# A two-helix minibinder for a DUF4145 domain protein

A histidine on one of the target's helices is the residue to know first at this site. It is aromatic, it is polar, and in the starting complex side chains from both helices of the binder meet on it. The target is a DUF4145 domain-containing protein from Micrococcales, and the binder is a 66-residue minibinder.

Target sequence: MVLRRGRGSAADLHERVDVLTCNGCTDRTVVVTERYGHMERNLQHVYPPPGAGVLDPQVPLAVASAYDEGMRCLSIGANRAAAVMFRSALHLFIKDKGDDEAKNERHLKPALKHMKSSGKLHEGLWDWADHLNQLGNEGAHPEDYDEVTAAEASGLGRFVRQLIHLTYEMPAQLKRDQGIPLDGENEA

Starting binder sequence: SELLERIVDAFEAYLAIAPQYLKKIWEVAQAGEETDDDRREIERLREEYVRLKAEEFSAYLALMAQ

In silico complex, binder last:
Amino acid sequence: MVLRRGRGSAADLHERVDVLTCNGCTDRTVVVTERYGHMERNLQHVYPPPGAGVLDPQVPLAVASAYDEGMRCLSIGANRAAAVMFRSALHLFIKDKGDDEAKNERHLKPALKHMKSSGKLHEGLWDWADHLNQLGNEGAHPEDYDEVTAAEASGLGRFVRQLIHLTYEMPAQLKRDQGIPLDGENEA
Amino acid sequence: SELLERIVDAFEAYLAIAPQYLKKIWEVAQAGEETDDDRREIERLREEYVRLKAEEFSAYLALMAQ
């Protein structure tokens, strides 16, 4: 059974909240979808959440999967594993968005610096990345590592989430607001 | 960067608000009734959530215009 609350807003953002009821167990699920202008609604949130939440469909599946796994590791206190997965998400991000110079780098910080220099990464995001110790630990022998703290793993996760948001989600929202088709659609 | 900081702050703030808003709606739906206090809290959380998303998007548009 579906229960619905329709809402409008003064801006071009139109939020819709639906409450879904399981036919067999009476449990409820809250689903939030949003629409900018005249574009189709996009899923934004689900409660109870399916882990790290819902990422925009424009986020590459490999990047989203690595990020979500990192968040699951954080949820159980597996901080070193979380950091590994967040660094994997960054490697996949660079593979998708980096230029040839960034893609040729073996290590994350030099790759992100190339992206900043070529205008593909905002300097403020580079400054943030530059201060993350967990991005500088690639290539060290595992036996030489100190334990990864929850704060370190969480901080890396925050950076990755913001990078995903600014790189994939905000541009997609802008295109939907402007009526520009997303990947795989032609525009007249 | 002032604009980037505004985007980051707004995004992190609504990530903190969104689960509260959704959880409150879920709790009311599970209980099968909505009190006046519930209605006020849902609307407060919704208004903050929408405000933060609008602030984020406005800062993003300004950043893209640079």

That histidine is His165. Near it on the target's helices lie Arg158, Arg161 and Gln162, along with a greasy stretch that includes Leu166, Met170 and Leu174. The target's strands supply a second surface, where valines (Val17, Val30, Val32) sit among the acids Glu15 and Glu34. The binder's first helix touches both surfaces, and so does its second.

Every structure described here is a computed model, and the direction of each change in binding is likewise a prediction that no experiment has confirmed. Each candidate is compared with the parent sequence, meaning the best-ranked design up to that point.

## Phenylalanine 11 to glutamine

With phenylalanine 11 to glutamine as its only substitution, this candidate ranks far worse than the parent sequence, which stays unchanged. Phe11, on the binder's first helix, packs against the target's Arg161, Gln162 and His165. Gln11 keeps the last two and adds a hydrogen bond to Gln162, but loses Arg161. Further along the helix, Tyr21 loses its contacts with Glu15, and Leu22 its contact with Val32. A likely reason is that a polar, non-aromatic side chain is a poor replacement for the phenyl ring.

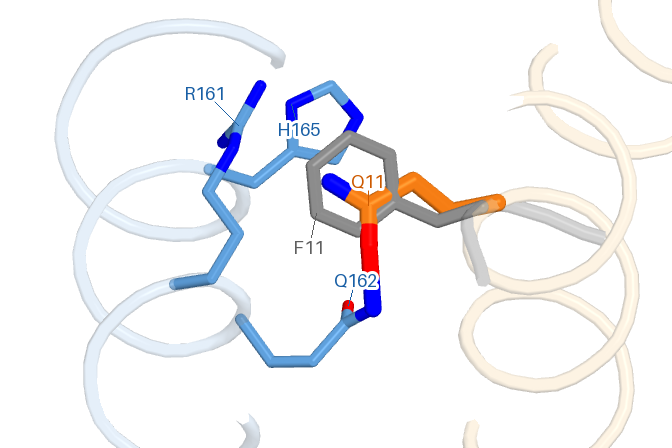
Binder residue 11 as phenylalanine (gray) and glutamine (orange), with the target's Arg161, Gln162 and His165 in blue. Each close-up shows one of several predicted models, with close polar atoms joined by dashes; a bond that most other predictions lack is treated as absent in the text.

## Glutamate 12 to glutamine, lysine 53 to histidine, glutamate 56 to tyrosine

These three substitutions together are strongly disfavored by the calculation, and the parent sequence is kept. In the parent, Glu12 forms a salt bridge with the target's Arg158, and Lys53 forms one with Glu34 while packing on Leu13. Glu56 hydrogen-bonds to His165 and packs on it and Met170. The model does not settle on a placement for the variant, so its new contacts cannot be read. Neutral glutamine cannot keep the salt bridge of Glu12, which may contribute, but the three effects cannot be separated.

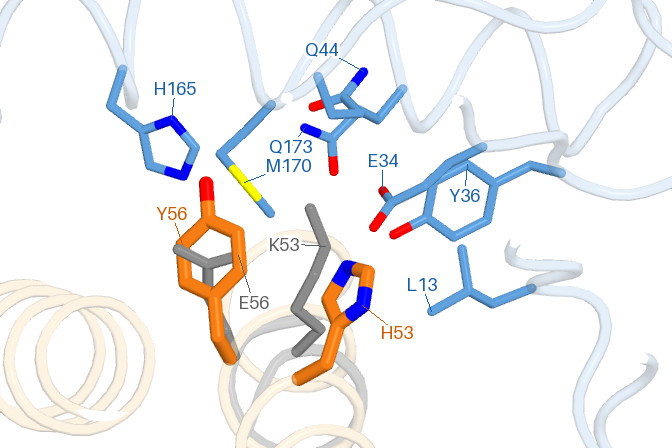
Lysine 53 to histidine and glutamate 56 to tyrosine, with the variant laid onto the earlier design's pose near the target's Leu13, Glu34, His165 and Met170.

## Proline 19 to aspartate, tyrosine 21 to tryptophan, leucine 22 to alanine

This trio on the first helix ranks better, and the candidate becomes the new parent sequence. Tyr21 had bonded to the target's Glu15 and packed on Val17; Trp21 packs on Cys22 and Cys25 instead. Ala22 gives up Leu22's contacts with Val32, His45 and Tyr47, while Asp19 only comes near Ala52. The binder also shifts, and Tyr14 gains a hydrogen bond to His165. Tryptophan's larger aromatic surface may help, but several contacts disappear as well, and nothing here isolates one substitution as the cause.

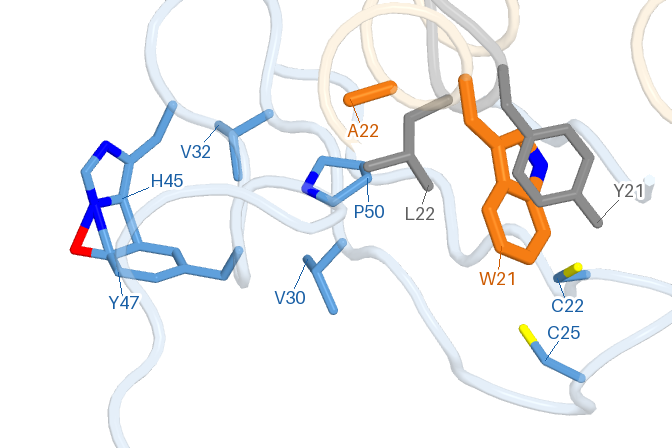
Tyrosine 21 to tryptophan and leucine 22 to alanine, with the target's Cys22, Cys25, Val32, His45 and Tyr47.

## Phenylalanine 11 to serine

Phenylalanine 11 to serine ranks worse, and the parent sequence is retained. The phenyl ring's packing on the target's Arg161, Gln162 and His165 is gone, leaving a single hydrogen bond to Gln162, and the binder moves in its site. Serine is small and polar, so the probable cost is buried surface that one hydrogen bond does not repay.

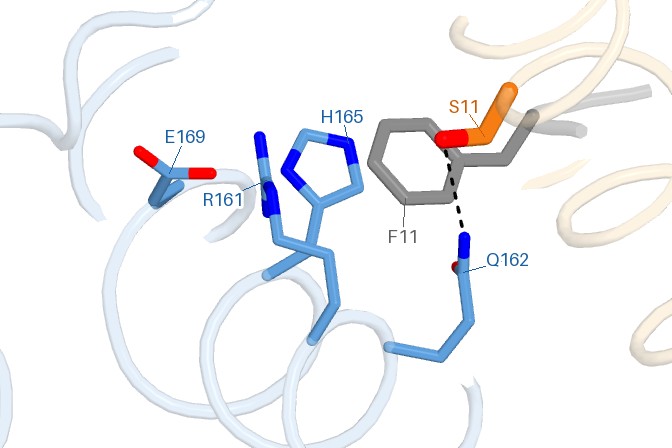
Phenylalanine 11 to serine, beside the target's Arg161, Gln162, His165 and Glu169.

## Isoleucine 7 to serine

Here isoleucine 7 to serine is the only substitution, and the calculation disfavors it; the parent sequence stands. Ile7, one helical turn before Phe11, packs on the target's Leu166, whereas Ser7 hardly reaches it. The pose shifts, bringing new contacts: Val8 bonds through its backbone to Gln162, Glu12 packs on Arg158, and Lys53 bonds to Gln173. Tyr14 loses its bond to His165. The ranking suggests that these polar gains do not make up for a greasy side chain taken away from a leucine.

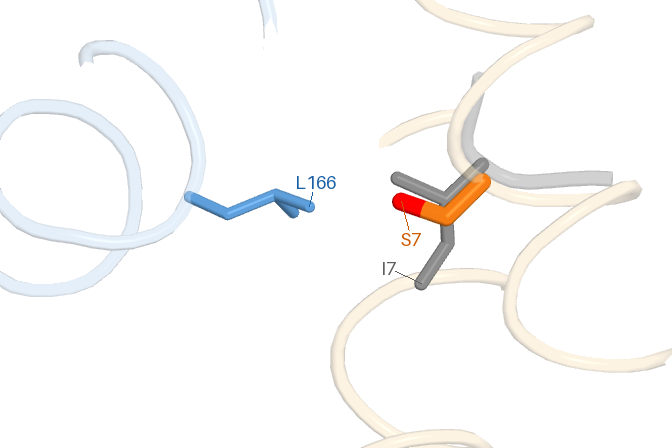
Isoleucine 7 to serine, with the old binder laid onto the new pose, near the target's Leu166.

## Phenylalanine 11 to tryptophan, leucine 15 to tyrosine, alanine 22 to tryptophan

Three larger aromatic side chains enter the first helix together, and the result ranks far worse, so the parent sequence does not change. Trp11 still packs on the target's Arg161, Gln162 and His165. Tyr15 packs on Pro50 and bonds to its backbone, where Leu15 had made only marginal contact with Gly51 and Arg161. Trp22 finds Leu20 and Thr29, where Ala22 had no lasting partner. The pose shifts and Tyr14 loses its bond to His165, but the contacts as a whole do not explain so large a drop.

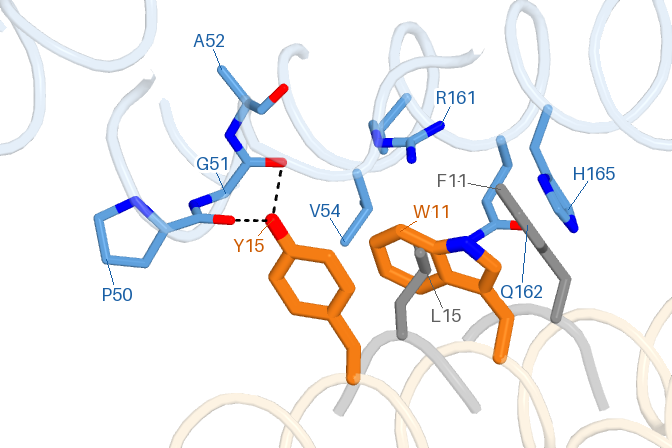
Phenylalanine 11 to tryptophan and leucine 15 to tyrosine, with the target's Pro50, Gly51, Arg161, Gln162 and His165.

## Tyrosine 14 to valine, leucine 15 to aspartate, glutamate 56 to leucine, tyrosine 60 to phenylalanine

Taken together, these four substitutions rank far worse, and the parent sequence remains. Before the change, Tyr14 and Glu56 both hydrogen-bond to the target's His165, and Tyr60 packs on Met170, Pro171 and Leu174. No reliable placement emerges for the variant. Valine and leucine side chains cannot form hydrogen bonds, so the loss of both links to His165 is a plausible factor, though blame cannot be divided among the four.

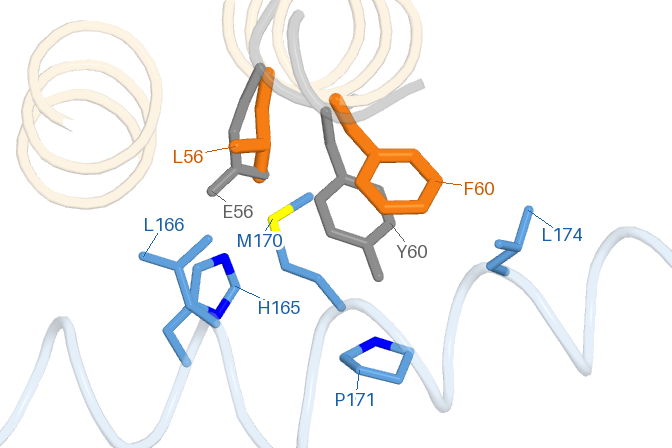
Glutamate 56 to leucine and tyrosine 60 to phenylalanine, with the variant laid onto the earlier design's pose near the target's His165, Met170, Pro171 and Leu174.

## Valine 8 to leucine, phenylalanine 11 to tyrosine, tryptophan 21 to tyrosine, phenylalanine 57 to lysine

This combination is heavily disfavored by the calculation, leaving the parent sequence in place. Leu8 keeps Val8's packing on the target's Trp128 and Gln162. Tyr11 gains a hydrogen bond to Arg161 and still packs on Gln162 and His165. Tyr21 loses the cysteine contacts of Trp21. On the second helix, Lys57 forms a salt bridge with Asp177 and stays on Leu174, but no longer packs on Gln173. One possible factor is the aromatic surface lost at 21 and 57, though the group cannot show which change matters.

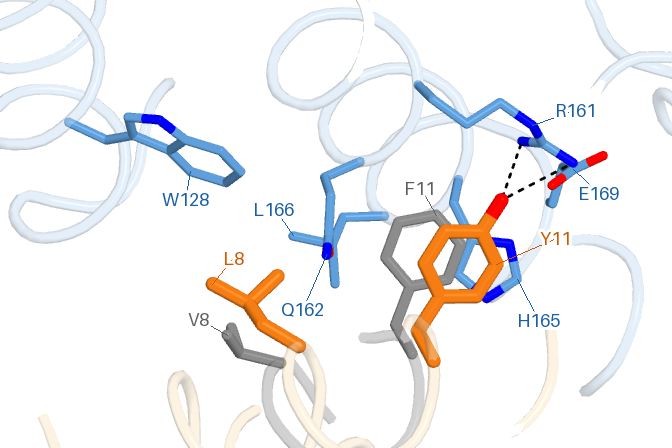
Valine 8 to leucine and phenylalanine 11 to tyrosine, with the target's Trp128, Arg161, Gln162 and His165.

## Leucine 3 to alanine, leucine 4 to phenylalanine, alanine 22 to leucine, glutamate 56 to arginine

This four-part candidate ranks better and becomes the parent sequence, with leucine restored at 22. Leu4 packs on the target's His122, Gly124 and Leu125; Phe4 holds all three and adds Trp128 and Leu166. Leu22 packs on Thr29. Arg56 gives up Glu56's hydrogen bond to His165 but still packs on His165 and Met170. Residue 3 has no lasting contact either way. Phe4's broader aromatic packing is a reasonable explanation, though the substitutions were not tested apart.

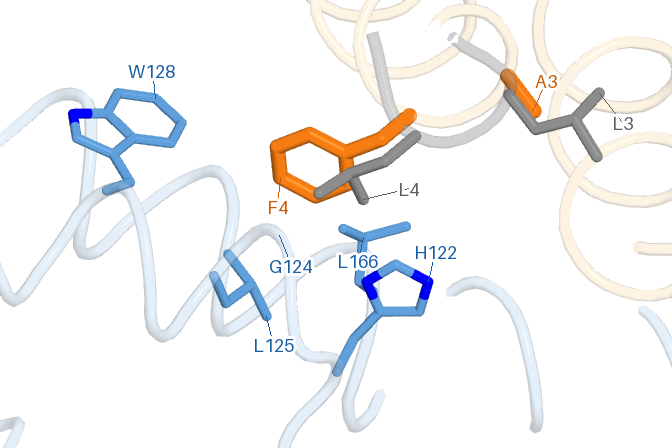
Leucine 3 to alanine and leucine 4 to phenylalanine, with the target's His122, Gly124, Leu125, Trp128 and Leu166.

## Glutamine 30 to arginine

Glutamine 30 to arginine ranks about level with the parent sequence and is not carried forward. At this position near the end of the first helix, both side chains only graze the target's Arg41 and Leu43. With so little contact before or after, a negligible predicted effect is unsurprising.

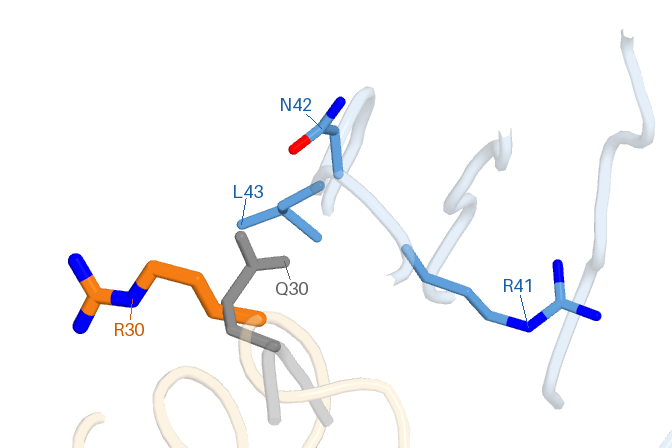
Glutamine 30 to arginine, near the target's Arg41, Asn42 and Leu43.

## Phenylalanine 4 to tyrosine, phenylalanine 11 to methionine, glutamate 43 to lysine, tyrosine 60 to glutamine

The calculation ranks this set far worse, and the parent sequence is unaltered. Phe4, Phe11 and Tyr60 all pack on the target's helical surface, Tyr60 against Leu166, Met170 and Leu174, while Glu43 has no steady partner. The variant's placement is too uncertain to describe. Two aromatic rings are lost and a third gains a polar group, which may weaken this greasy contact, but the individual shares are unknown.

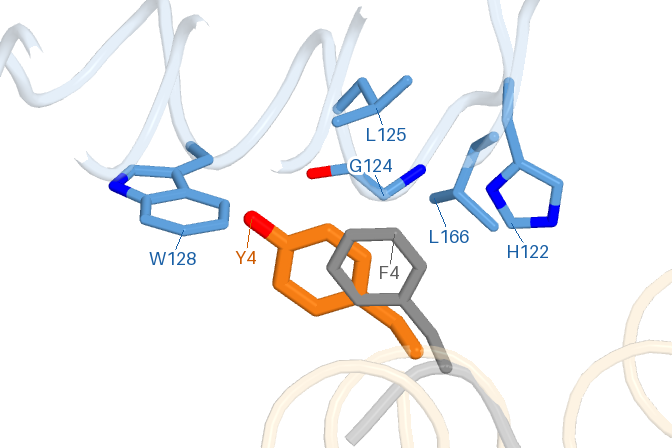
Phenylalanine 4 to tyrosine, with the variant laid onto the earlier design's pose near the target's His122, Gly124, Leu125, Trp128 and Leu166.

## Arginine 56 to tyrosine

Arginine 56 to tyrosine, made alone, ranks far worse, so arginine stays in the parent sequence. Arg56 packs on the target's His165 and Met170; Tyr56 keeps only His165, and Ile7 loses its own contact there. As the pose shifts, Tyr14 packs on and bonds to His45, and Ala18 packs on it too. Losing the contact with Met170 probably matters more than these gains.

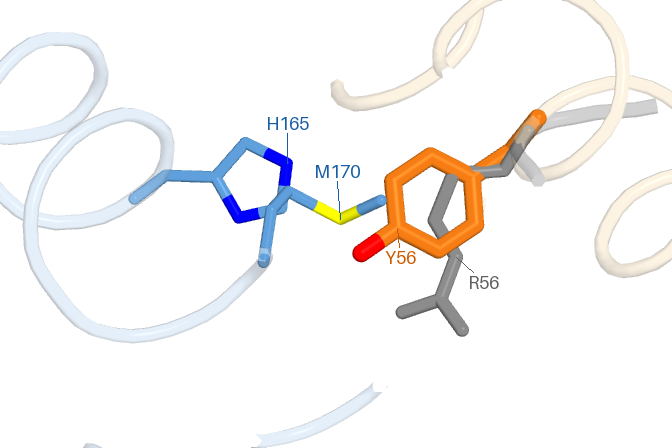
Arginine 56 to tyrosine, with the old binder laid onto the new pose, near the target's His165 and Met170.

## Alanine 31 to arginine

Alanine 31 to arginine is favored by the calculation and passes into the parent sequence. Neither side chain has a steady contact with the target. The pose shifts, and Tyr14 and Ala18 take up the same contacts with His45 that accompany tyrosine at 56, a change that ranks far worse. Those contacts therefore cannot account for the improvement by themselves, and its cause stays open.

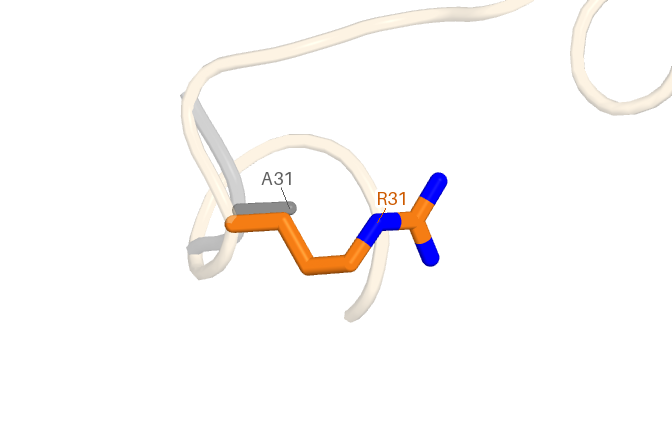
Alanine 31 to arginine, with the old binder laid onto the new pose and no target residue close enough to be drawn.

## Phenylalanine 11 to glutamine, in the newer parent

Repeated in this changed background, phenylalanine 11 to glutamine again ranks far worse, and the parent sequence holds. Phe11 now packs on the target's Arg161 and His165. Gln11 packs on Gln162 and His165 and bonds to His165, while Phe57 loses Met170. As before, polar contacts seem a poor exchange for the aromatic ring.

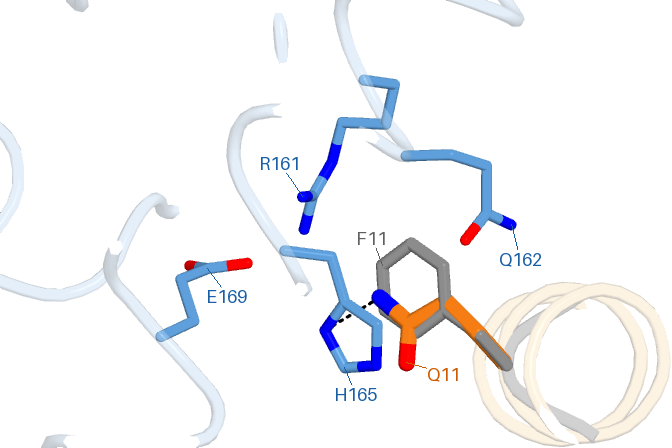
Phenylalanine 11 to glutamine in the newer parent, with the target's Arg161, Gln162, His165 and Glu169.

## Arginine 56 to lysine

Arginine 56 to lysine ranks worse, and the parent sequence keeps its arginine. Lys56 gains a hydrogen bond to the target's His165 and still packs on it, but loses Met170. Contacts also vanish elsewhere: Ile7 with His165, Ala18 with His45, and Leu22 with Val30. Since lysine keeps the positive charge, charge alone does not appear to be what makes arginine suitable.

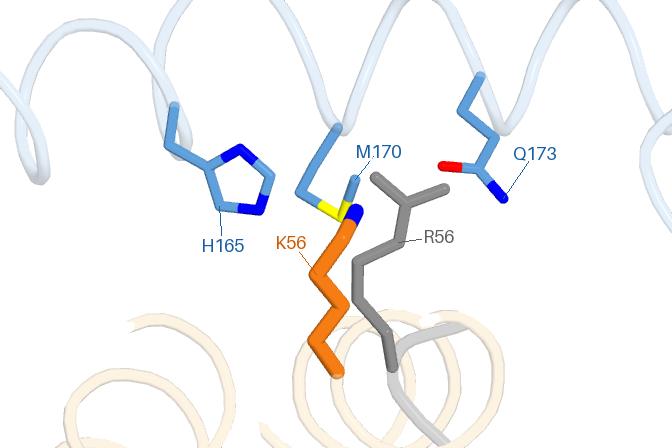
Arginine 56 to lysine, with the target's His165, Met170 and Gln173.

## Tyrosine 60 to lysine

Tyrosine 60 to lysine ranks far worse and is not adopted. Tyr60 packs on the target's Leu166, Met170 and Leu174, whereas Lys60 has no steady contact. The pose shifts, and Phe4 loses His122, Gly124 and Leu125. A charged side chain is probably a poor match for this nonpolar patch.

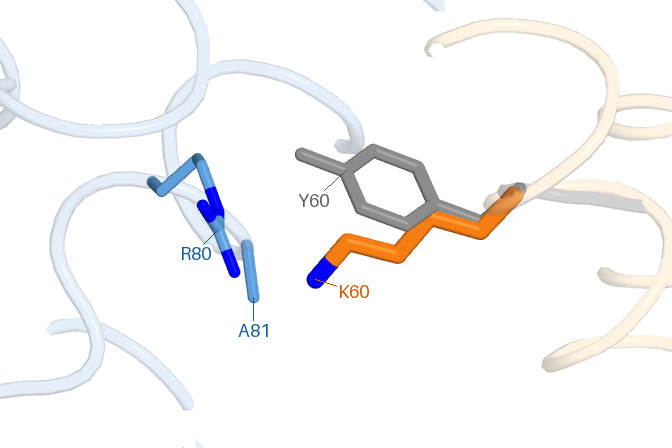
Tyrosine 60 to lysine, with the old binder laid onto the new pose, near the target's Arg80 and Ala81.

## The best-ranked design

The overall best is the parent sequence that carries arginine 31. It ranks far better than the starting design, and its modelled interface is confident. It differs from the start by Ala3, Phe4, Asp19, Trp21, Arg31 and Arg56.

Final binder sequence: SEAFERIVDAFEAYLAIADQWLKKIWEVAQRGEETDDDRREIERLREEYVRLKAERFSAYLALMAQ

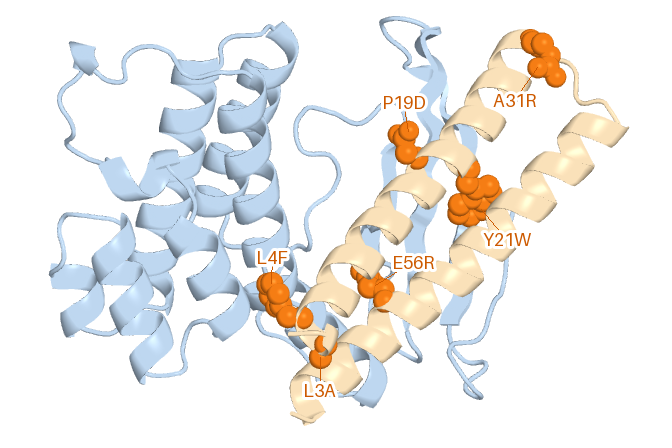
The whole final complex, with the target in pale blue, the binder in pale orange and the side chains that differ from the start as orange spheres.

## What this target wants from a binder

The predictions favor an aromatic and greasy face against the target's helices. Position 11 has the clearest case: phenylalanine outranks glutamine and serine in single substitutions, and the groups containing tryptophan, tyrosine or methionine there also rank worse. Position 7 favors isoleucine over serine, and position 60 favors tyrosine over lysine. Phenylalanine at 4 makes broad contacts, but its benefit was seen only within a group.

At 56, beside His165 and Met170, arginine outranks both lysine and tyrosine. It is best read as a side chain that packs well, not simply as a positive charge. Against the strands, the final model places Trp21 on Val17 and Val32, and Leu22 on Val30, Val32 and their neighbors. Support for both is indirect, since 21 and 22 changed only in groups, and alanine and leucine at 22 each appear in a group that ranks better.

Opposite charges also have a place: Glu12 faces Arg158, and Lys53 faces Glu15 and Glu34. Keeping them is sensible, though neither was tested alone. What the predictions advise against is putting small, polar or charged side chains into the greasy contacts at 7, 11 and 60, even when a new hydrogen bond appears. Position 30 seems tolerant, and arginine at 31 helps for reasons the contacts do not reveal.